The binder, a nanobody, covers a surface built from several pieces of its target, the CZB domain-containing protein from Campylobacterales. One piece is the start of a helix, from L3 to N14. Beside it runs a loop from F26 to C34, which leads into a second helix carrying R35, L36, K38 and W39. L104, I107 and L108, near the far end of the chain, complete the patch. The surface is therefore mixed: greasy and aromatic side chains lie close to positive charges. CZB domains are zinc-binding modules found in bacterial sensory proteins.

Structures and outcomes alike are computed: a model makes them likely, but no experiment has checked them.

Target sequence: MSLAKLDHIIWKVNTYLSVIEGKEVFNFVDYHNCRLGKWYYEGDGKRGFSKVLSYKDLETPHSDVHNATKLIFDVLKSSPEDIKEIEKHLIAMEESSKKVFEVLDKILQEKDETLN

Starting binder sequence: DVQLVESGGGLVQPGGSLRLSCAYSGSIFPPDIVDWYRQAPGKERELVAGISRPFLVYADSTNYADSVKGRFTISRDSAKNTVYLQMNSLKPEDTAVYYCNALIFTGIQGYNYWGQGTQVTVSS

Co-folded model of the target and the binder:
């Protein structure tokens, strides 16, 4: 389990805990400023992986995971009884998270192939 | 209160060597990335070398500017909370103020911290 995948699992767990508690249990961080975002835009991802074919495919599903959590936090503040809206955003979060994991796997596989 | 302290700068002859140290304190978490930058008078700050701890792959990774490859080596001593820049075969064009920058996550968000800089002067 890479740290990249572990960080995303922890993010999801904290989002679910926020729903259970009816309030944010962690401070929201936009997708540029989390660890994966820093890796992607400023760190070793940009420096060492930017020519990998699937690298560019990470940005959208990654931002969608964060946006889903932000929308959940907005609902928890304004309309916490709206369980259907919360559920909608949780589904979106899980779908985007699955894409993130799939793209991270492709990036790693393609990096290994380009190194030969 | 995270603090970065650079040391090891000084005056050295062309062809000489110096080892810069970047010691960090004020956080129980190690930096994800430590970069050395340099800035010569009248020039923009430039990345010299960087070291990243494992994230997607399972090993530290290092990177170097083309101008210093083969002459400079970045390394980490985690027990001493210190990152080193070994500078060999120094040239007058290496003269600059050298800064370390550390990306440290104390939670989900990371912050970049800068040291005050250490002067390196290469001249006869």
């Amino acid at each position: 389990m890479s740290l990249a995948k572990l960080d995303h699992i922890i993010w999801k767990v904290n989002t679910y805990l926020s729903v259970i508690e009816g309030k944010e249990v962690f401070n929201f961080v936009d997708y540029h400023n989390c660890r994966l975002g820093k890796w992607y835009y400023e760190g070793d991802g940009k420096r060492g992986f930017s020519k990998v074919l699937s690298y560019k495919d990470l940005e959208t599903p990654h931002s969608d995971v964060h946006n889903a959590t932000k929308l959940i936090f907005d609902v928890l503040k304004s309309s916490p009884e709206d369980i259907k809206e919360i559920e909608k955003h949780l589904i979106a979060m899980e779908e985007s998270s699955k894409k993130v994991f799939e793209v991270l796997d492709k990036i790693l596989q393609e990096k290994d192939e380009t190194l030969n | 209160d995270v603090q970065l302290v650079e040391s090891g700068g000084g005056l050295v002859q062309p062809g000489g060597s110096l080892r810069l140290s970047c010691a960090y304190s004020g956080s129980i978490f190690p930096p994800d990335i430590v970069d050395w930058y340099r800035q010569a008078p009248g020039k923009e700050r430039e990345l010299v070398a960087g070291i990243s701890r494992p994230f997607l792959v399972y090993a530290d990774s290092t990177n170097y500017a083309d101008s210093v490859k083969g002459r400079f080596t970045i390394s980490r001593d985690s027990a001493k909370n210190t990152v080193y820049l070994q500078m060999n075969s120094l040239k007058p064009e290496d003269t600059a103020v050298y800064y370390c920058n550390a990306l440290i996550f104390t939670g989900i968000q990371g912050y970049n911290y800068w040291g005050q800089g250490t002067q390196v002067t290469v001249s006869s």

Residues are numbered sequentially along each chain as shown. The starting binder has no reliably modelled position on the target, so its contacts can't be described at first. It is the first "best design so far".

## Step 1: F55S

What happens when a large aromatic side chain in CDR2 becomes a small polar one? The edit replaces binder F55 with serine. What F55 touches is unknown, because the pose is uncertain.

Result: predicted binding is weaker, and the starting design stays the best design so far. S55 has no dependable pose either. Serine gives up most of phenylalanine's greasy surface, a plausible reason for the loss.

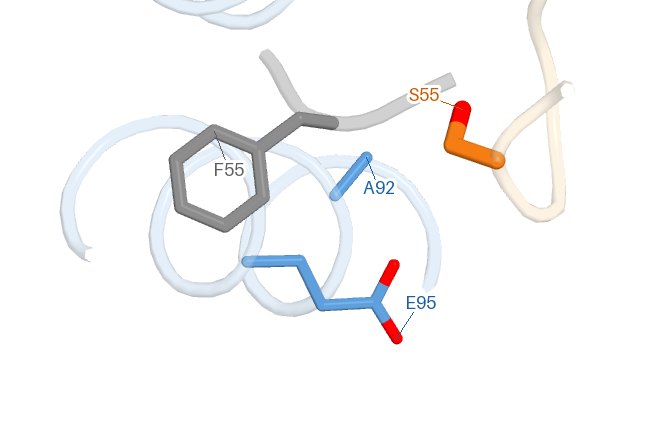
F55S, with the old side chain gray, the new one orange and target residues A92 and E95 blue; the old binder is laid onto the new pose. Each close-up shows one of several predicted models, with close polar atoms joined by dashes; a bond that most other predictions lack is treated as absent in the text.

## Step 2: F105I

Does a greasy position in CDR3 need an aromatic ring, or is any greasy side chain enough? The edit turns binder F105 into isoleucine, again without a trustworthy view of the old contacts.

Result: the modelled interface deteriorates, and the best design so far is unchanged. The new pose is uncertain too, so contacts can't explain the result. The loss of the ring is one possible cause.

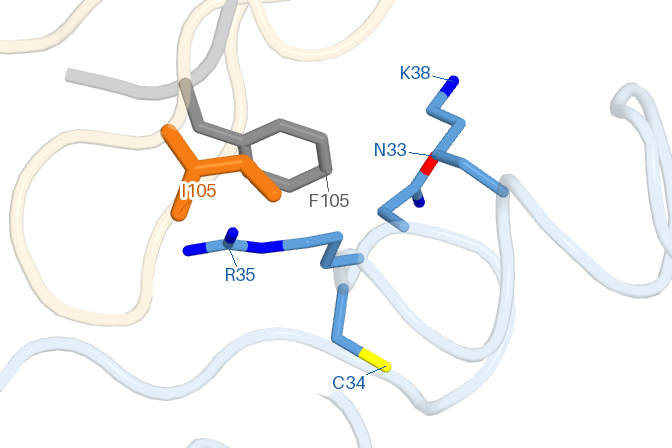
F105I, drawn with target residues N33, C34, R35 and K38.

## Step 3: Y58F/N112D

Can two small changes help together? Y58F removes a hydroxyl in CDR2, while N112D brings a negative charge into CDR3. Neither old residue has a reliably placed partner on the target.

Result: predicted binding is weaker, and neither edit is kept. With no firm pose before or after, the contacts offer no reason, and the pair can't be untangled.

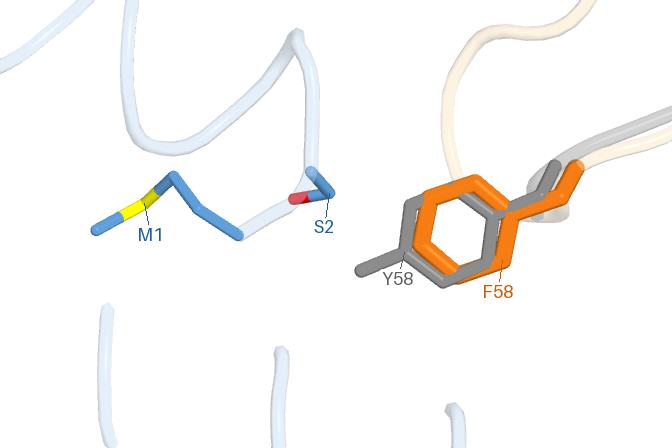
The Y58F edit, drawn with target residues M1 and S2.

## Step 4: I108F

What does a ring do at the tip of CDR3? The edit swaps binder I108, whose contacts are still unknown, for the larger, aromatic phenylalanine.

Result: the modelled interface improves by a large margin, and I108F joins the best design so far. The binder now has a describable pose, with F108 set against I10, W11, N14, F26 and V29 of the target. A flat, greasy ring probably suits this partly aromatic pocket.

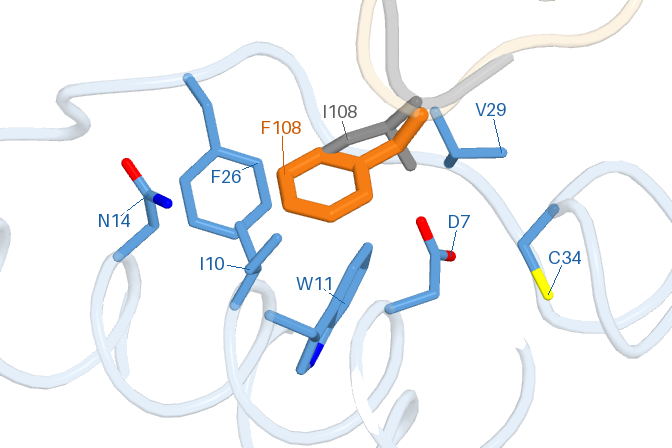
I108F, drawn with target residues D7, I10, W11, N14, F26, V29 and C34.

## Step 5: G110P

Would a stiffer residue suit the CDR3 loop, even at the price of a hydrogen bond? Binder G110 pairs backbone to backbone with target N33. Proline has no backbone NH to offer, but it is rigid and has more surface.

Result: predicted binding is stronger, and G110P is carried forward. P110 lies against N33 and K38, and the side chain of neighboring Q109 now hydrogen-bonds to the backbone of N27 and F28. Contacts from F108 and Q109 to V29 disappear. Proline's rigidity may help hold the loop in a useful shape.

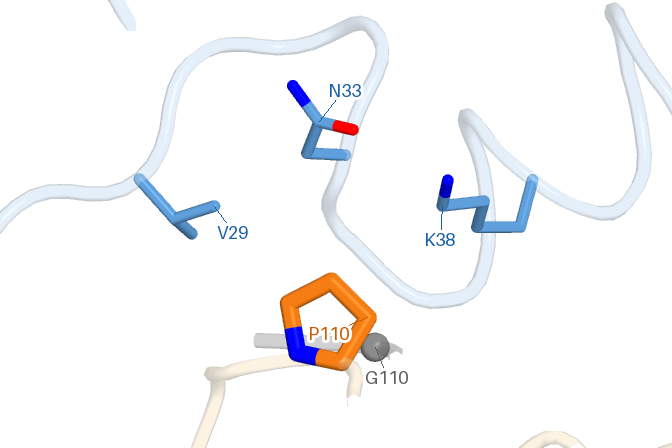
G110P, drawn with target residues V29, N33 and K38.

## Step 6: L56F

If rings do well elsewhere, does one do well here? Binder L56, in CDR2, sits against W39, F49 and L104 of the target. The edit makes it phenylalanine.

Result: the modelled interface deteriorates, and L56 stays. F56 reaches the same three residues, but next door F55 loses its backbone hydrogen bonds with L3 and A4, and Y58 loses M1. The bulkier ring may push this stretch out of place.

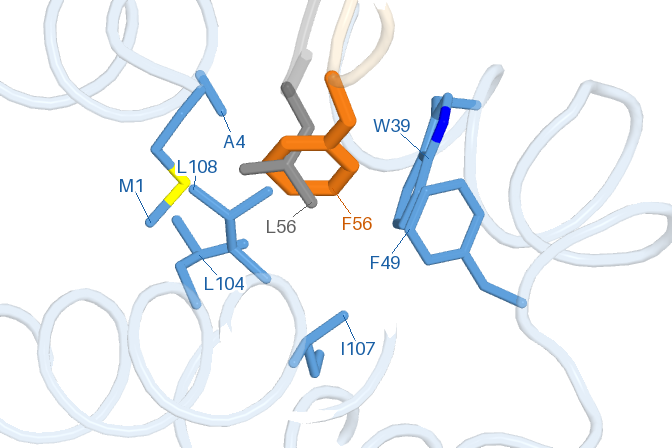
L56F, drawn with target residues M1, A4, W39, F49, L104, I107 and L108.

## Step 7: I33T

What is a greasy side chain worth where it has little to hold? Binder I33, in CDR1, only grazes target G43. The edit puts in the more polar threonine.

Result: predicted binding is stronger, and I33T enters the best design so far. T33 makes no lasting contact of its own, while neighboring D32 now rests against R35. Perhaps a polar residue is simply more at ease where there is no greasy partner.

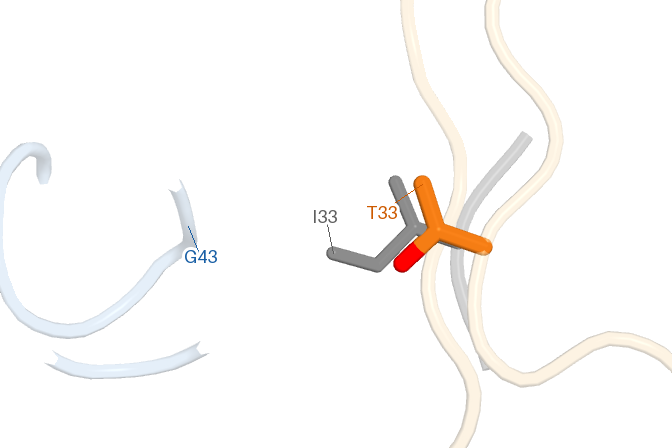
I33T, drawn with target residue G43.

## Step 8: F29Y

Does a hydroxyl matter on a ring that stands away from the target? Binder F29, in CDR1, has no stable contact there, and the edit makes it tyrosine.

Result: predicted binding is essentially unchanged, so the best design so far stays as it is. Y29 has no stable target contact either, which fits the flat outcome.

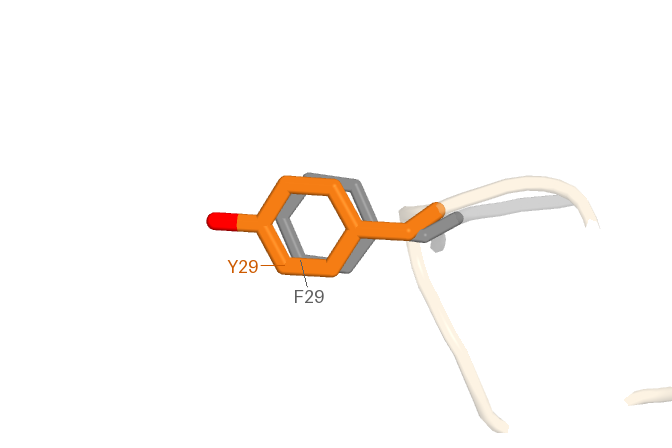
F29Y, with no target residue close enough to be drawn.

## Step 9: L56I

Leucine and isoleucine have the same atoms in different arrangements; does the arrangement count? Binder L56 now lies against target W39 and F49, and the edit changes only where its side chain branches.

Result: the modelled interface deteriorates, and leucine is kept. I56 meets the same two residues, so the listed contacts don't explain the loss. Sensitivity to side-chain shape is a reasonable guess.

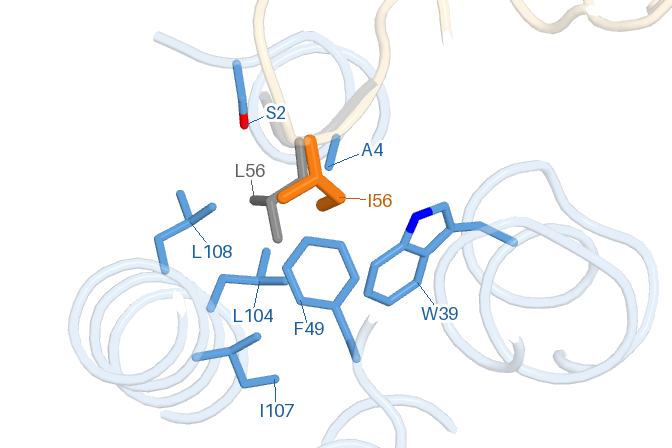
L56I, drawn with target residues S2, A4, W39, F49, L104, I107 and L108.

## Step 10: F108I

With other edits now in place, is the ring at 108 still needed? Binder F108 touches I10, W11, N14 and F26 of the target. The edit restores isoleucine.

Result: predicted binding is much weaker, and F108 stays. I108 keeps W11 and F26 and meets V29, but misses I10 and N14, and Q109 loses its hydrogen bond to the backbone of F28. The smaller, non-aromatic side chain probably fills the pocket less well.

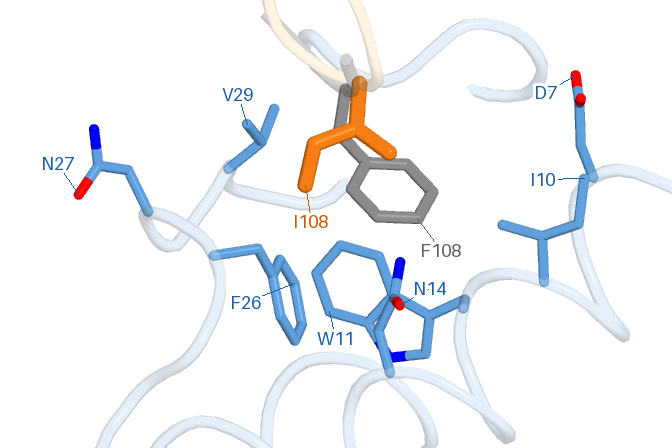
F108I, drawn with target residues D7, I10, W11, N14, F26, N27 and V29.

## Step 11: D32G/F55Y

What if a charge goes and a hydroxyl arrives? D32G removes the acid that forms a salt bridge with target R35. F55Y alters a ring that lies against L3, A4, R35, L36 and W39, while the backbone of F55 hydrogen-bonds with that of L3 and A4.

Result: the modelled interface deteriorates badly, and neither edit is kept. The pose is no longer dependable. Losing the negative charge opposite R35 may contribute, but this step can't divide the blame.

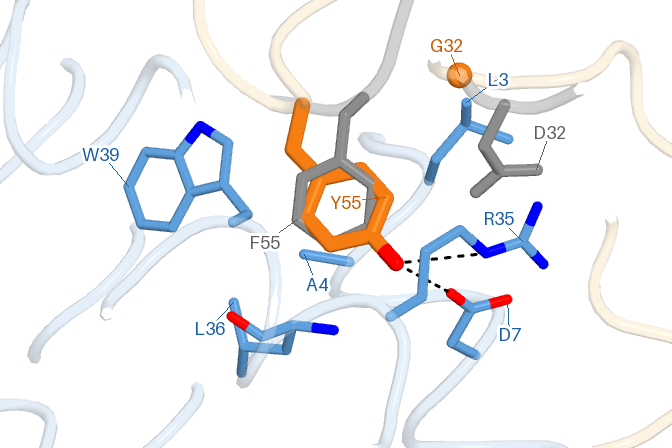
F55Y and D32G, drawn with target residues L3, A4, D7, R35, L36 and W39.

## Step 12: P110L

Is it proline's greasiness that counts at 110, or its rigidity? Binder P110 lies against target N33 and K38. Leucine is greasy too, but flexible.

Result: predicted binding is much weaker, and proline stays. L110 has no dependable pose, so its contacts are unknown. The outcome fits the idea that rigidity matters here, without proving it.

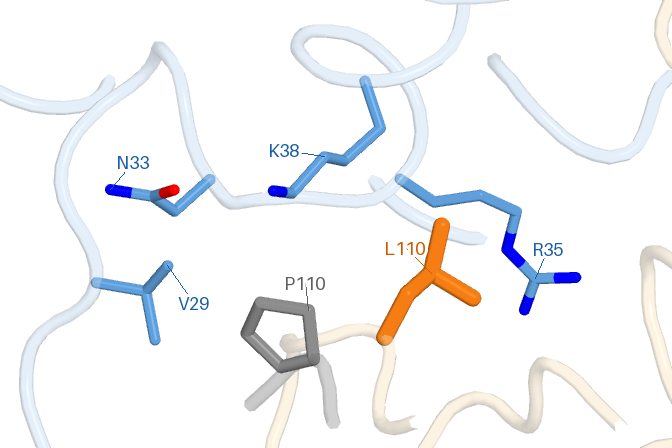
P110L, drawn with target residues V29, N33, R35 and K38.

## Step 13: F55Y

What does the hydroxyl at 55 do on its own? Binder F55 has the same partners as in step 11: L3, A4, R35, L36 and W39. This time D32 is left alone.

Result: the modelled interface deteriorates, though less than with the pair. Phenylalanine is kept. Y55 retains every old contact and even adds hydrogen bonds to D7 and to the backbone of L36. The contacts alone would suggest a gain; the cost of burying a polar hydroxyl may outweigh them.

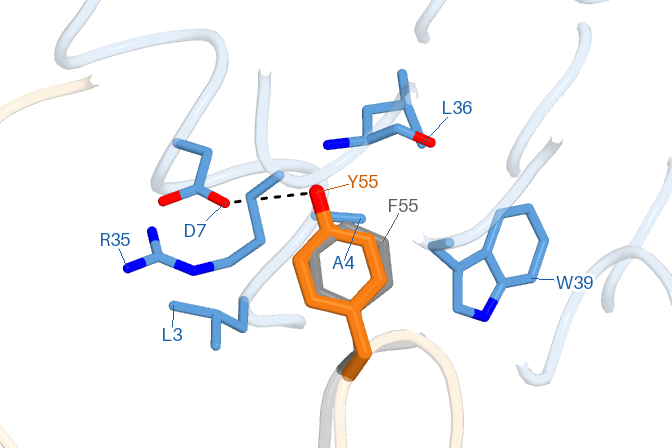
F55Y, drawn with target residues L3, A4, D7, R35, L36 and W39.

## Step 14: F29Y/Y58D

Can a residue that touches the target be traded for one that might not? Binder Y58 rests on target M1 and hydrogen-bonds to its backbone; Y58D replaces it with a small acid. F29Y returns alongside, at a position without stable contacts.

Result: predicted binding is stronger, and both edits are carried forward. Neither Y29 nor D58 has a stable target contact, so the contacts don't explain the gain. As F29Y alone changes almost nothing in step 8, Y58D is the likelier source.

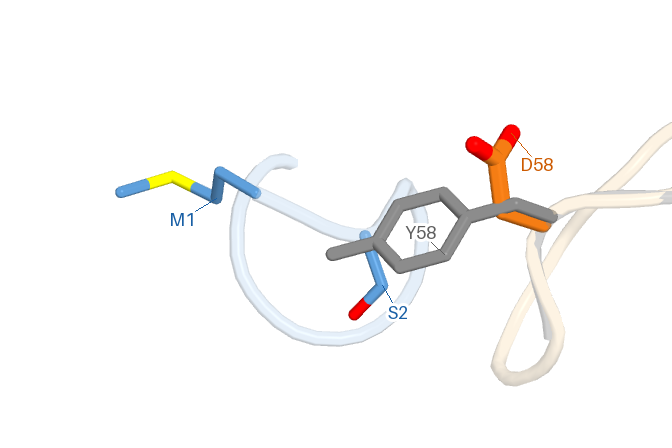
The Y58D edit, drawn with target residues M1 and S2.

## Step 15: F105Q

Could a polar side chain serve beside target R35 and K38? Binder F105 lies against both, and against C34. Glutamine is polar, uncharged and has no ring.

Result: the modelled interface deteriorates badly, and F105 stays. Q105 has no dependable pose. Glutamine lacks the greasy aromatic surface that F105 offers, a likely reason.

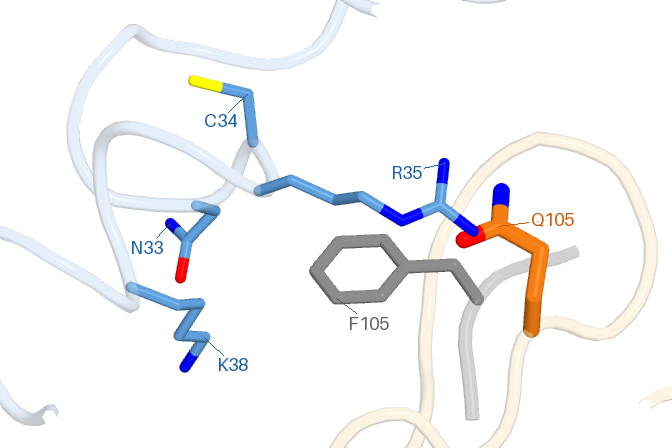
F105Q, with the variant laid onto the earlier design's pose, drawn with target residues N33, C34, R35 and K38.

## Step 16: F105I

And a greasy side chain without a ring, now that the pose is clear? The edit again replaces binder F105, which touches C34, R35 and K38, with isoleucine.

Result: predicted binding is much weaker, and phenylalanine is kept. I105 holds on to R35 only. Elsewhere L56 gains L108, while F108 loses N14. Isoleucine is smaller and can't offer an aromatic face to the positive charges.

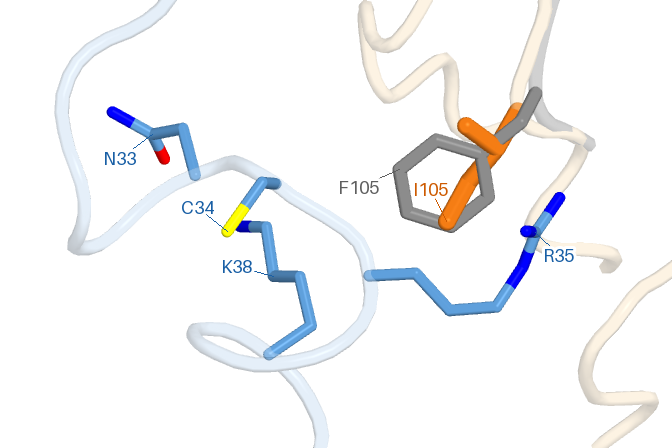
F105I, drawn with target residues N33, C34, R35 and K38.

## Step 17: G107R/F108W

Is there room for a still larger ring at 108? Binder F108 meets I10, W11, N14 and F26, and F108W enlarges it. G107R adds a long positive side chain where glycine scarcely reaches R35.

Result: predicted binding stays about level, so the best design so far is unchanged. W108 trades N14 for D7 and keeps the rest, while R107 makes only slight contact with N27. The pocket seems to accept either ring, though the paired edit could hide opposing effects.

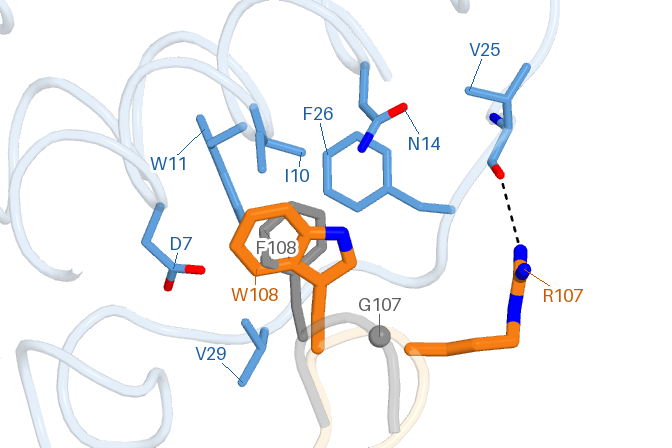
F108W and G107R, drawn with target residues D7, I10, W11, N14, V25, F26 and V29.

## Step 18: F105M

Could a long, flexible, greasy side chain stand in for the ring at 105? Methionine replaces binder F105 and its contacts with C34, R35 and K38.

Result: the modelled interface deteriorates badly, and F105 stays. M105 keeps C34 and R35 but loses K38, and F108 again loses N14. Length and greasiness don't seem to replace an aromatic ring here.

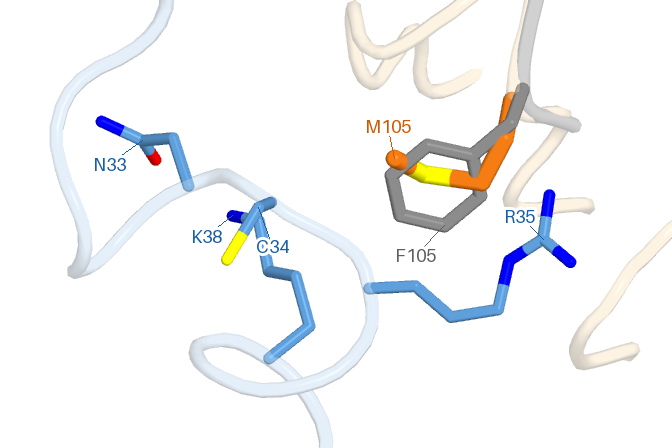
F105M, drawn with target residues N33, C34, R35 and K38.

## What this target wants from a binder

The best design overall is the one from step 14, carrying F29Y, I33T, Y58D, I108F and G110P. Its predicted binding is far stronger than the starting design's.

Final binder sequence: DVQLVESGGGLVQPGGSLRLSCAYSGSIYPPDTVDWYRQAPGKERELVAGISRPFLVDADSTNYADSVKGRFTISRDSAKNTVYLQMNSLKPEDTAVYYCNALIFTGFQPYNYWGQGTQVTVSS

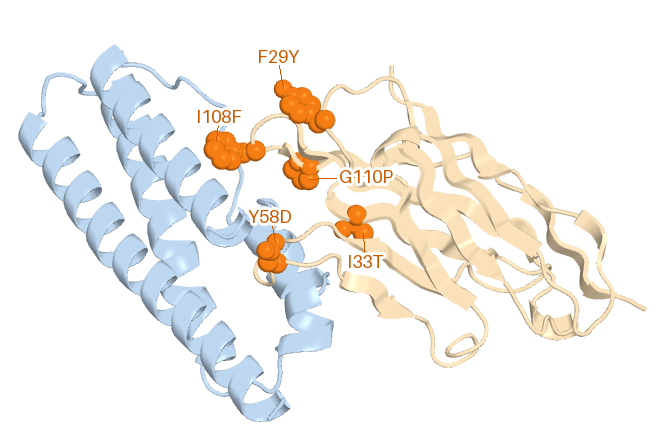
The whole final complex, with the target pale blue, the binder pale orange and the side chains that differ from the start shown as orange spheres.

The predictions favor two aromatic anchors in CDR3. Position 105 wants phenylalanine against C34, R35 and K38; isoleucine, methionine and glutamine all fare worse. Position 108 wants a ring among I10, W11, N14 and F26. Phenylalanine is the tested choice, and tryptophan looks tolerable, though it was tried only with G107R. Between them, proline at 110 is favored over glycine and leucine, while Q109 adds hydrogen bonds to the backbone of N27 and F28.

In CDR2, the predictions favor phenylalanine at 55, without a hydroxyl, and leucine at 56, rather than a larger ring or a differently branched side chain. Aspartate at 58 looks helpful, for reasons the contacts don't show.

In CDR1, an acid at 32 suits R35, although its removal was tested only together with F55Y. Threonine is favored over isoleucine at 33, and position 29 accepts phenylalanine or tyrosine.

What to avoid, then, is losing the rings at 55, 105 and 108, or judging an edit by its contacts alone: Y55 gains hydrogen bonds and still ranks lower, while D58 gives up contacts and comes with a gain.